Scientist: The surface our antibody Fv covers is a patch of strands and loops on a head-tail adaptor protein from Bacillales.

The target sequence is: MRQFRFAGVVRKYFRPYTLVRDNGGNYVKGKWVPNEPERVQRSGSIQPISASLRATEGGNYTETDRMLYTTATHTTGEVIEYLDVQYTVNESPERDYSDINQYLLRKVVANAPI

The starting Fv is: VH: QVQLTESGPGLVAPSQSLSITCTVSGFSLTDSAVHWVRQPPGKGLEWLVVIYSSGNKYYNSALKSRLSISKDNSKSQVFLKMNSLQTDDTAMYYCARTSDEDYWGQGTTLTVSS VL: DIELTQSPATLSVTPGDSVSLSCRASQSISGFLHWYQQKSHESPRLLIKYATDLESGIPSRFSGSGSGTDFTLSINSVETEDFGMYFCQQSGSYTRTFGGGTKLEIK

Here is the predicted structure of the unmutated complex.
């Protein structure tokens, strides 16, 4: 039976981050013109991937991956921004704390040519 | 060591176009956003534009019709263009990266004078 | 765009005084407010990010508070190197804006 761990210490490291959401758009002269994406404040801790997880999961993680700990709920594929870096939200293979959500963040890289 | 360096024409006549380059080192443009900010002599700071690592761009609303930004990730360069220059575009122009640590270039002066 | 109003425009103080600088946003920006210092002939320098987080290397006499629309930069016991311009900047919108600045000068 796994021991419960509680996020009291992690919560003191919570900082603002932005959820970037689609904000609809309008037709202008028959063309769809999307609105600027909505920025929604969230609070959480964004940390490097832990040494234990890197050791266990080997090549599944890159140096730029992050782990998000938050009370907010996210779905895979959502975009968040932290310190001017954008990430896609992915499911975490682990859950370190019983009382907060945890997500793997993969950095959005520059668009491919063409 | 992170460094940003602006280079530009110095003196430009009214109605012409500005082209300024920010050359970066110590980090990759695929990892960080870059901002342009200007400061008229003896006046405050005016934010102009950001380009994200993804290539997404957002402009100062009042200047959007005259501004464009682009980058070349392989050359570590960010390019700012401003059309239809007037004398009140005279300013110091800075590029900056504001993620984990704040880095600003030294700035380059633009004088718009007939 | 989100307008930032800084007050006062000028603060004249004696070294050792404690001061507060105000920044008010035209709409809620939650905690997405940053404070910069600029001395003559220098590039701006980040002091406080996200309303309250002291930037690395910045003295602990600087602190930030506020959320939503009302924000404060506090300097406990001003030192001679603190004189200069102070700007707030918001990142609650993609279109960032700066406040008009507060000049901190020796009395």
């Amino acid at each position: 039976m796994r021991q419960f761990r509680f996020a009291g210490v992690v919560r003191k490291y919570f900082r603002p981050y932005t959820l970037v959401r689609d904000n609809g758009g309008n037709y202008v002269k028959g063309k769809w013109v999307p609105n600027e994406p909505e920025r929604v404040q969230r609070s959480g801790s964004i940390q490097p991937i832990s040494a234990s997880l890197r050791a266990t999961e080997g090549g599944n993680y890159t140096e730029t991956d992050r782990m998000l700990y938050t009370t907010a709920t996210h779905t895979t594929g959502e975009v968040i921004e932290y310190l001017d870096v954008q990430y896609t939200v992915n499911e975490s293979p682990e859950r370190d704390y019983s009382d907060i959500n945890q997500y793997l963040l993969r950095k959005v890289v520059a668009n491919a040519p063409i | 060591q992170v460094q940003l360096t602006e280079s530009g024409p110095g003196l430009v006549a009214p109605s012409q176009s500005l082209s300024i380059t920010c050359t970066v080192s110590g980090f990759s443009l695929t990892d960080s956003a870059v901002h342009w900010v200007r400061q008229p002599p003896g006046k405050g700071l005016e934010w102009l534009v950001v380009i994200y690592s993804s290539g997404n761009k957002y402009y100062n609303s009042a200047l959007k019709s005259r501004l464009s930004i682009s980058k070349d990730n392989s050359k570590s360069q960010v390019f700012l263009k401003m059309n239809s220059l007037q004398t009140d575009d005279t300013a110091m122009y800075y590029c900056a990266r504001t993620s984990d640590e704040d880095y600003w270039g030294q700035g380059t002066t633009l004088t718009v004078s007939s | 765009d989100i307008e930032l109003t800084q007050s006062p425009a000028t603060l004249s103080v004696t070294p050792g005084d404690s001061v507060s600088l105000s920044c008010r946003a035209s709409q809620s920006i939650s905690g997405f407010l940053h404070w910069y210092q600029q001395k003559s002939h220098e590039s701006p320098r980040l002091l406080i990010k996200y309303a309250t987080d002291l930037e690395s290397g910045i003295p602990s006499r600087f602190s930030g508070s506020g959320s939503g629309t009302d924000f404060t930069l506090s300097i406990n016991s001003v030192e001679t190197e603190d004189f200069g311009m102070y700007f707030c900047q918001q990142s609650g919108s993609y279109t960032r804006t700066f406040g008009g600045g507060t000049k901190l000068e020796i009395k």

Colleague: Numbering runs sequentially along each chain. Every structure and binding effect we discuss is predicted, not measured.

Scientist: The first trial combines heavy-chain S53F and D100N with light-chain Y94R and T95V. Ser53 grazes target Val108 and Ala110, Asp100 meets Leu83, Tyr94 lies against Glu36, Pro37 and Arg39, and Thr95 brushes Glu36. Does the variant gain or lose affinity?

Colleague: It loses a great deal of predicted affinity, and no reliable complex emerges. Putting arginine beside target Arg39 may hurt, but four mutations share the blame.

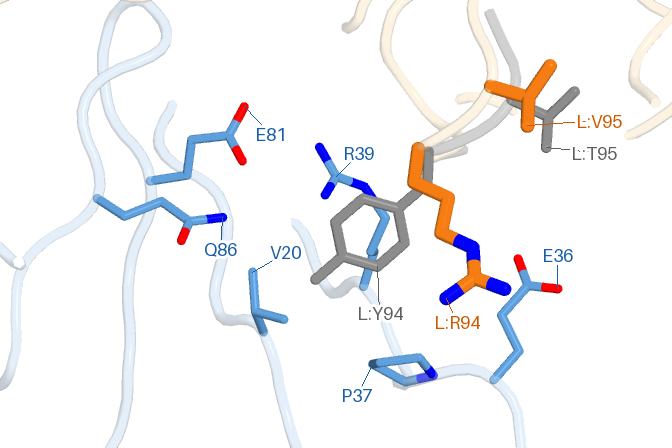
Light-chain Y94R and T95V near target Glu36, Pro37 and Arg39, with old side chains gray, new ones orange and target residues blue. Only one of the repeated predictions is pictured each time, with dashes for its possible hydrogen bonds; some don't hold up in repeat predictions, and the text doesn't count them.

Scientist: Do light-chain S28D and Y94W enhance binding? Ser28 has no lasting contact, while Tyr94 covers target Glu36, Pro37 and Arg39.

Colleague: Yes, predicted binding improves, and both carry forward. Trp94 keeps those contacts, reaches target Val20 and hydrogen-bonds to the Pro37 backbone. Asp28 only skims Gln41, so the larger ring with its NH donor is the likelier cause.

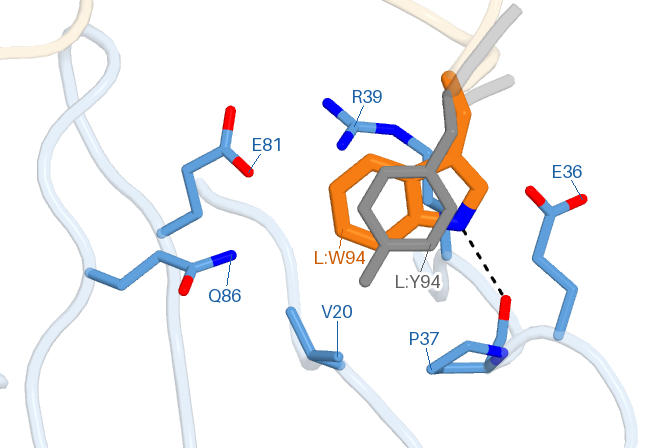
Light-chain Y94W among target Val20, Glu36, Pro37 and Arg39.

Scientist: How do light-chain F32A and R96E compare with the best design so far? Phe32 covers target Pro16, Tyr17, Thr18 and Gln41. Arg96 forms salt bridges with Glu81 and Asp84, despite nearby Arg39.

Colleague: Predicted affinity falls sharply, and the placement becomes uncertain. Alanine removes a broad ring, and glutamate would face two target acids, so either could be responsible.

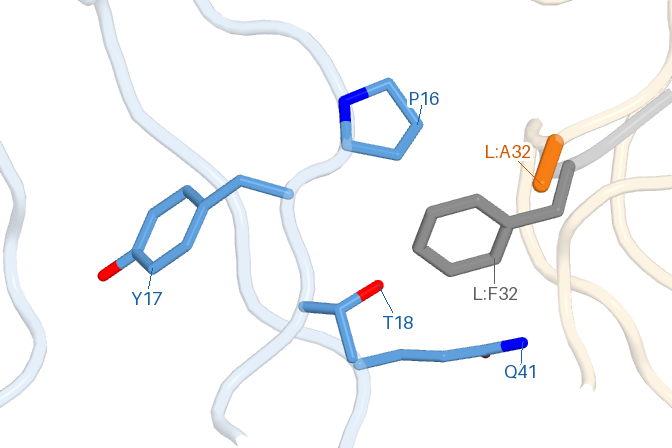
Light-chain F32A, laid onto the earlier design's pose, beside target Pro16, Tyr17, Thr18 and Gln41.

Scientist: Take heavy-chain T98R with light-chain T95Q. Thr98 hydrogen-bonds to target Asp84, and Thr95 now has no regular partner. Is affinity gained or lost?

Colleague: It is gained in the prediction, and we keep both. Arg98 rests against target Asp84 and forms a salt bridge with it, while Gln95 hydrogen-bonds to Glu36. Each longer side chain complements a target acid, so both may contribute.

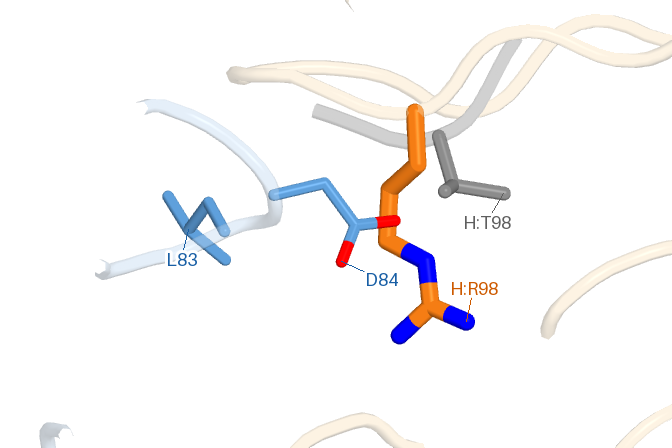
Heavy-chain T98R beside target Leu83 and Asp84.

Scientist: Is binding enhanced by light-chain S30G and W94R? Ser30 touches target Gln41, and Trp94 spans Val20, Glu36, Pro37 and Arg39.

Colleague: No, predicted binding is much weaker. Arg94 forms a salt bridge with target Glu36 and still touches Pro37, but gives up Val20, Arg39 and the backbone hydrogen bond. Heavy-chain Tyr58 also leaves Glu36. Gly30 hardly meets Gln41, though light-chain Gly31 gains a backbone hydrogen bond there. I suspect an ion pair cannot replace the ring's coverage.

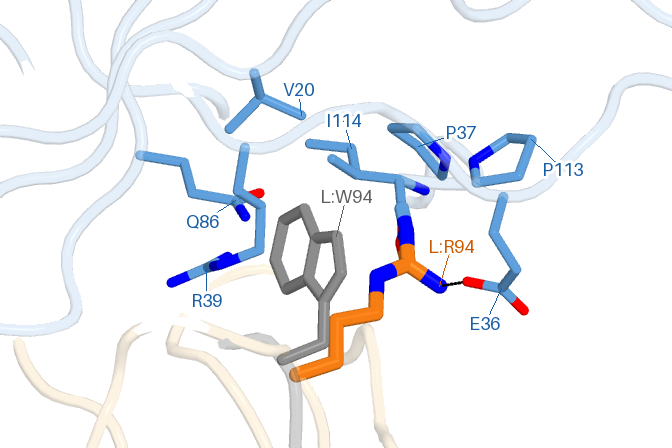
Light-chain W94R near target Val20, Glu36, Pro37 and Arg39.

Scientist: Explain how heavy-chain S32Y and S99A fare against the best design so far. Ser32 makes no consistent contact, and Ser99 grazes target Leu83 and Val85.

Colleague: Predicted affinity is about the same, so neither is adopted here. Tyr32 leans on target Val85 and hydrogen-bonds to Lys107, while Ala99 stays peripheral. Heavy-chain Thr30 gains a backbone hydrogen bond with Ala110, but Arg98 loses its close fit against Asp84. These changes may cancel.

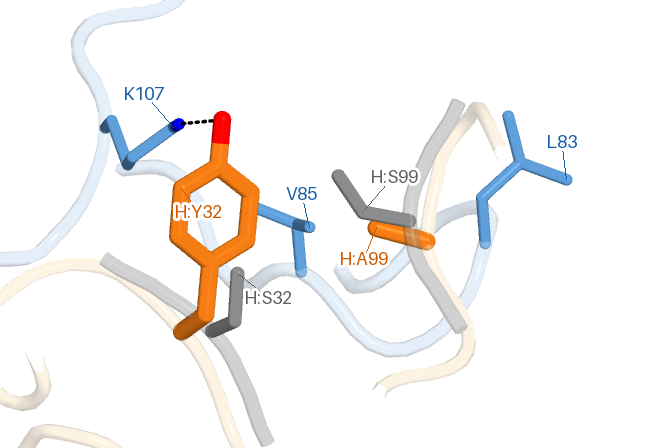
Heavy-chain S32Y and S99A near target Leu83, Val85 and Lys107.

Scientist: Tell me whether light-chain I29R and Y50D gain or lose affinity. Ile29 skims target Gln41. Tyr50 lies against Pro16, Tyr82 and Leu83, hydrogen-bonding to the Leu83 backbone.

Colleague: They lose predicted affinity. Arg29 finds no partner, and Asp50 only brushes target Arg15 and Pro16. Light-chain Ser30 and heavy-chain Arg98 also lose packing. Aspartate is probably too short and polar for the tyrosine's largely nonpolar site.

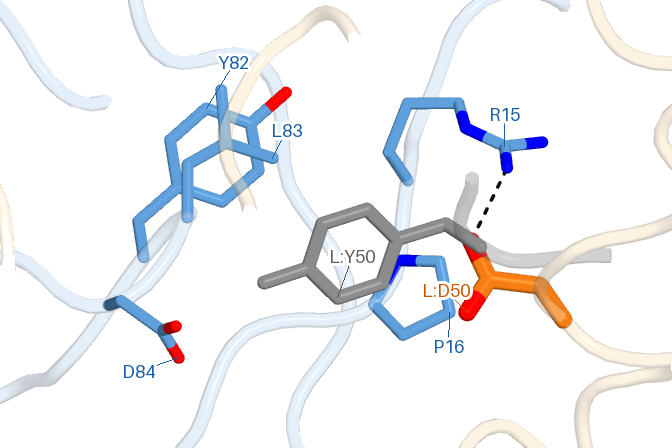
Light-chain Y50D near target Arg15, Pro16, Tyr82 and Leu83.

Scientist: What about heavy-chain R98T and D100E with light-chain W94Y and Q95P? Arg98 pairs with target Asp84, Asp100 now pairs with Arg66, Trp94 covers the Pro37 area, and Gln95 bonds to Glu36. Does binding improve?

Colleague: No, predicted binding drops steeply, with no trustworthy arrangement. Thr98 and Tyr94 undo earlier mutations, yet the starting design docks with both. The longer acid or the backbone-restricting proline may therefore add damage.

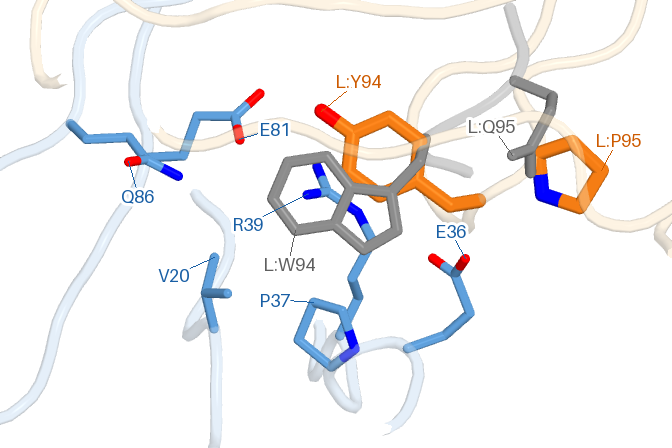
Light-chain W94Y and Q95P near target Val20, Glu36, Pro37 and Arg39.

Scientist: Compare heavy-chain D31E, S99L and D100N plus light-chain Y50K with the best design so far. Asp31 lightly touches target Val85, Lys107 and Val109, and Ser99 skims Leu83 and Val85. Asp100 pairs with Arg66, and Tyr50 sits against Pro16, Tyr82 and Leu83.

Colleague: Much predicted affinity is lost, and the docking is unresolved. Asparagine cannot keep the salt bridge, and lysine replaces a well-seated ring with a positive charge near target Arg15. Those are plausible costs, but none is isolated.

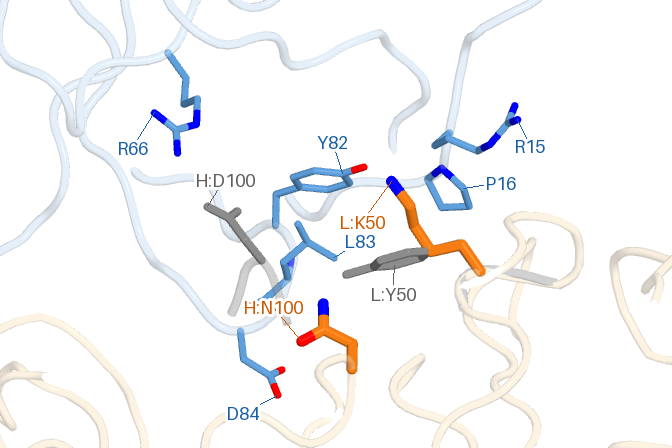
Light-chain Y50K and heavy-chain D100N, laid onto the earlier design's pose, near target Arg15, Pro16, Arg66, Tyr82 and Leu83.

Scientist: Heavy-chain Ser53 hydrogen-bonds to the target Val108 backbone, and light-chain Ile29 grazes Gln41. Do heavy-chain S53R and light-chain I29G gain or lose affinity?

Colleague: They lose heavily in the prediction, leaving no credible binding geometry. Like the earlier phenylalanine, arginine may be too bulky at position 53. Glycine might also loosen the light-chain loop by removing isoleucine's support.

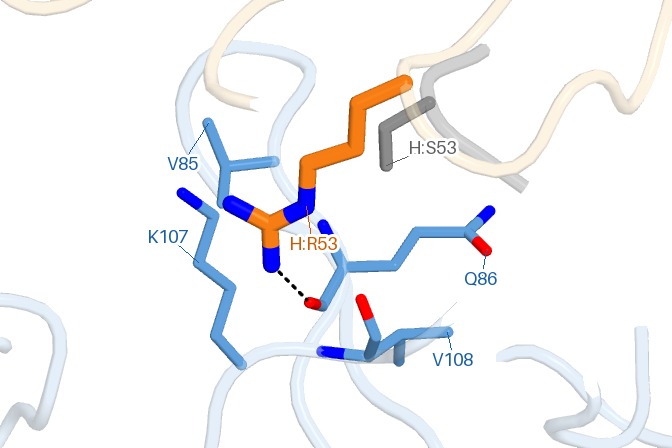
Heavy-chain S53R near target Val85, Gln86, Lys107 and Val108.

Scientist: Do light-chain S30D and G92S strengthen binding? Ser30 rests on target Gln41, and Gly92 just reaches Arg39.

Colleague: No, predicted binding is essentially unaltered, and we keep neither. Asp30 preserves the target Gln41 contact, and Ser92 makes a backbone hydrogen bond to Arg39. Both positions seem to tolerate small polar side chains.

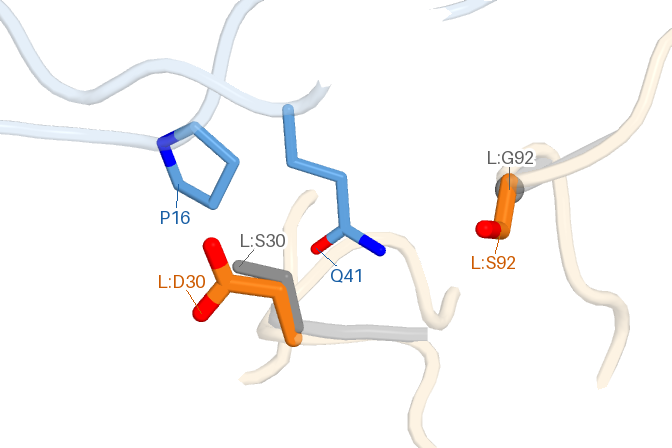
Light-chain S30D and G92S with target Pro16 and Gln41.

Scientist: How do heavy-chain R98D and light-chain D53E compare with the best design so far? Arg98 forms a salt bridge with target Asp84, and Asp53 forms one with Arg15.

Colleague: Predicted affinity is far lower, without a dependable pose. Glu53 at least keeps its charge, whereas Asp98 would confront target Asp84. Repulsion is the likelier explanation, consistent with threonine and arginine both being accommodated there.

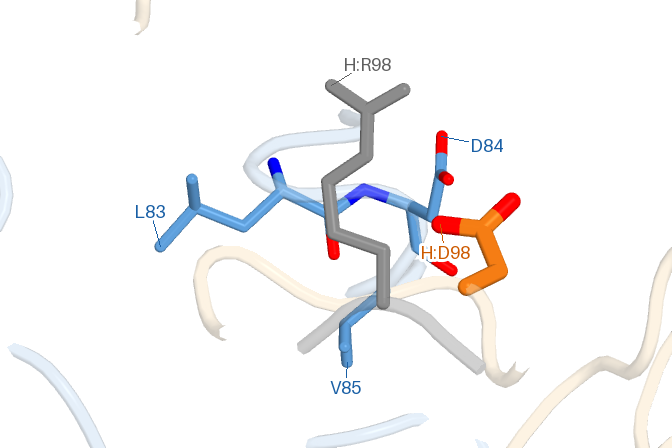
Heavy-chain R98D, laid onto the earlier design's pose, beside target Leu83, Asp84 and Val85.

Scientist: Now heavy-chain S32Y and S99A join light-chain S30G and S91D. Ser32 has no partner, Ser99 brushes target Leu83 and Val85, Ser30 touches Gln41, and Ser91 makes a backbone hydrogen bond to Arg39. Is affinity gained or lost?

Colleague: Predicted affinity rises, and all four carry forward. Tyr32 meets target Val85, while Ala99 and Gly30 make only glancing contact. Light-chain Gly31 again gains its backbone bond to Gln41. Asp91 keeps the Arg39 bond but sits near Glu81 and Asp84, which should be unfavorable, though neighboring arginines may offset that. The heavy-chain pair alone is neutral, so the light-chain mutations probably matter, perhaps in combination with it. The contacts don't fully explain the gain.

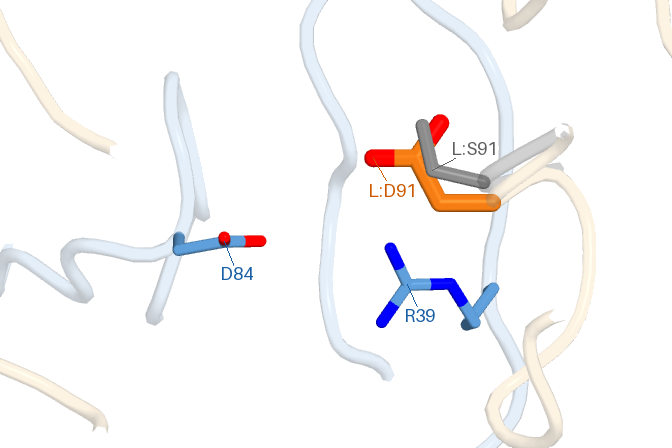
Light-chain S91D near target Arg39 and Asp84.

Scientist: Does heavy-chain Y52F with light-chain G31F, T52Y and G92E enhance binding? Tyr52 hydrogen-bonds to target Glu81 and touches Gln86. Gly31 bonds to Gln41, Thr52 has no partner, and Gly92 skims Arg39.

Colleague: No, it reduces predicted binding. Heavy-chain Phe52 keeps its packing and adds target Asp84, but lacks the hydroxyl for Glu81. In the light chain, Phe31 trades the Gln41 bond for contact with Pro16, Tyr52 grazes Phe14 and Arg15, Glu92 gains a backbone bond to Arg39, and Phe32 loses Thr18. The lost interactions apparently outweigh the new ones.

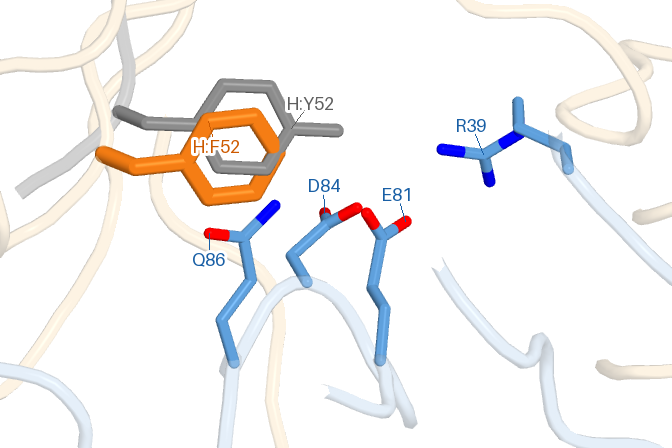
Heavy-chain Y52F near target Arg39, Glu81, Asp84 and Gln86.

Scientist: Set heavy-chain D31K, N56F and Y58W plus light-chain R96Y against the best design so far. Asp31 now pairs with target Lys107, Asn56 brushes Asn111, Tyr58 touches Glu36, and Arg96 bridges Glu81 and Asp84.

Colleague: Predicted affinity drops greatly, and the complex cannot be placed with confidence. Lys31 would face another lysine, and Tyr96 cannot form salt bridges. Lost charge pairing is a reasonable guess, though the added bulk may also matter.

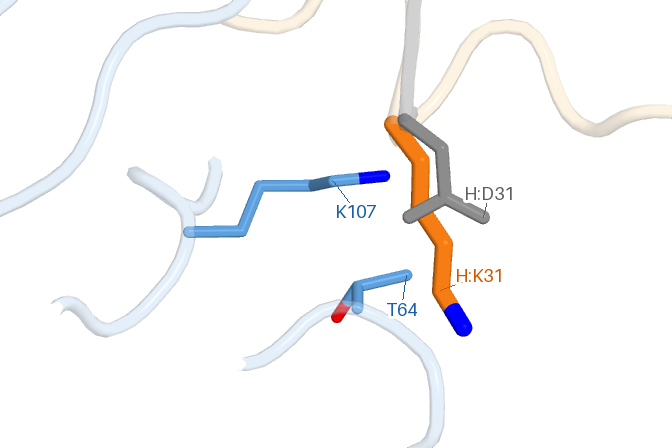
Heavy-chain D31K, laid onto the earlier design's pose, near target Thr64 and Lys107.

Scientist: Tell me whether light-chain F32T and R96H gain or lose affinity. Phe32 covers target Pro16, Tyr17, Thr18 and Gln41, and Arg96 pairs with Glu81 and Asp84.

Colleague: They lose much predicted affinity. Thr32 only grazes target Thr18 and Gln41, and His96 holds no lasting contact. Threonine probably covers too little surface, while histidine is shorter than arginine and mostly uncharged. Their separate costs are unknown.

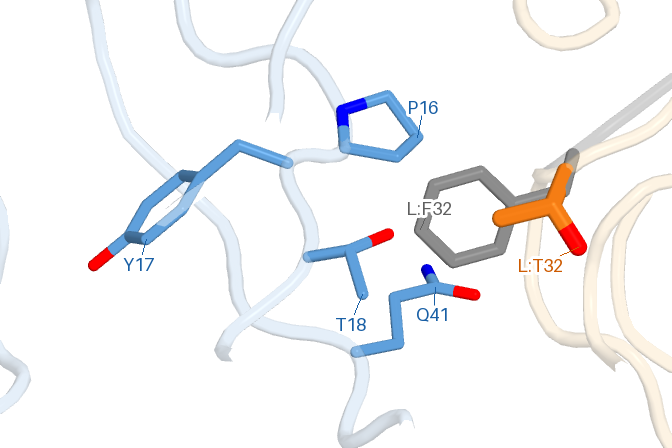
Light-chain F32T beside target Pro16, Tyr17, Thr18 and Gln41.

Scientist: Which design comes out best overall?

Colleague: The one with heavy-chain S32Y, T98R and S99A and light-chain S28D, S30G, S91D, Y94W and T95Q. It is predicted to bind far better than the start, with a confidently modelled interface.

Its sequence is: VH: QVQLTESGPGLVAPSQSLSITCTVSGFSLTDYAVHWVRQPPGKGLEWLVVIYSSGNKYYNSALKSRLSISKDNSKSQVFLKMNSLQTDDTAMYYCARRADEDYWGQGTTLTVSS VL: DIELTQSPATLSVTPGDSVSLSCRASQDIGGFLHWYQQKSHESPRLLIKYATDLESGIPSRFSGSGSGTDFTLSINSVETEDFGMYFCQQDGSWQRTFGGGTKLEIK

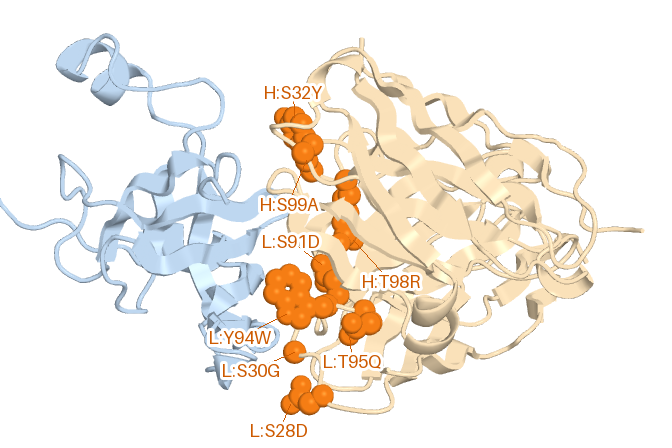
The whole final complex, with the target pale blue, the binder pale orange and side chains that differ from the start as orange spheres.

Scientist: So what does this target want from a binder?

Colleague: The predictions favor arginines at heavy-chain 98 for target Asp84 and light-chain 96 for Glu81 and Asp84, supported by hydrogen bonds from heavy-chain His35 and Tyr52. They favor aspartates at heavy-chain 31 and 100 and light-chain 53, facing target Lys107, Arg66 and Arg15 respectively. Light-chain aromatics supply the broad contacts: Phe32 over target Pro16 to Thr18, Tyr50 against Tyr82 and Leu83, and Trp94 across Val20, Pro37 and Arg39.

Although mutations always come in groups here, the predictions argue against swapping those rings for small or charged side chains, reversing the paired charges, or adding bulk at heavy-chain 53 or light-chain 31.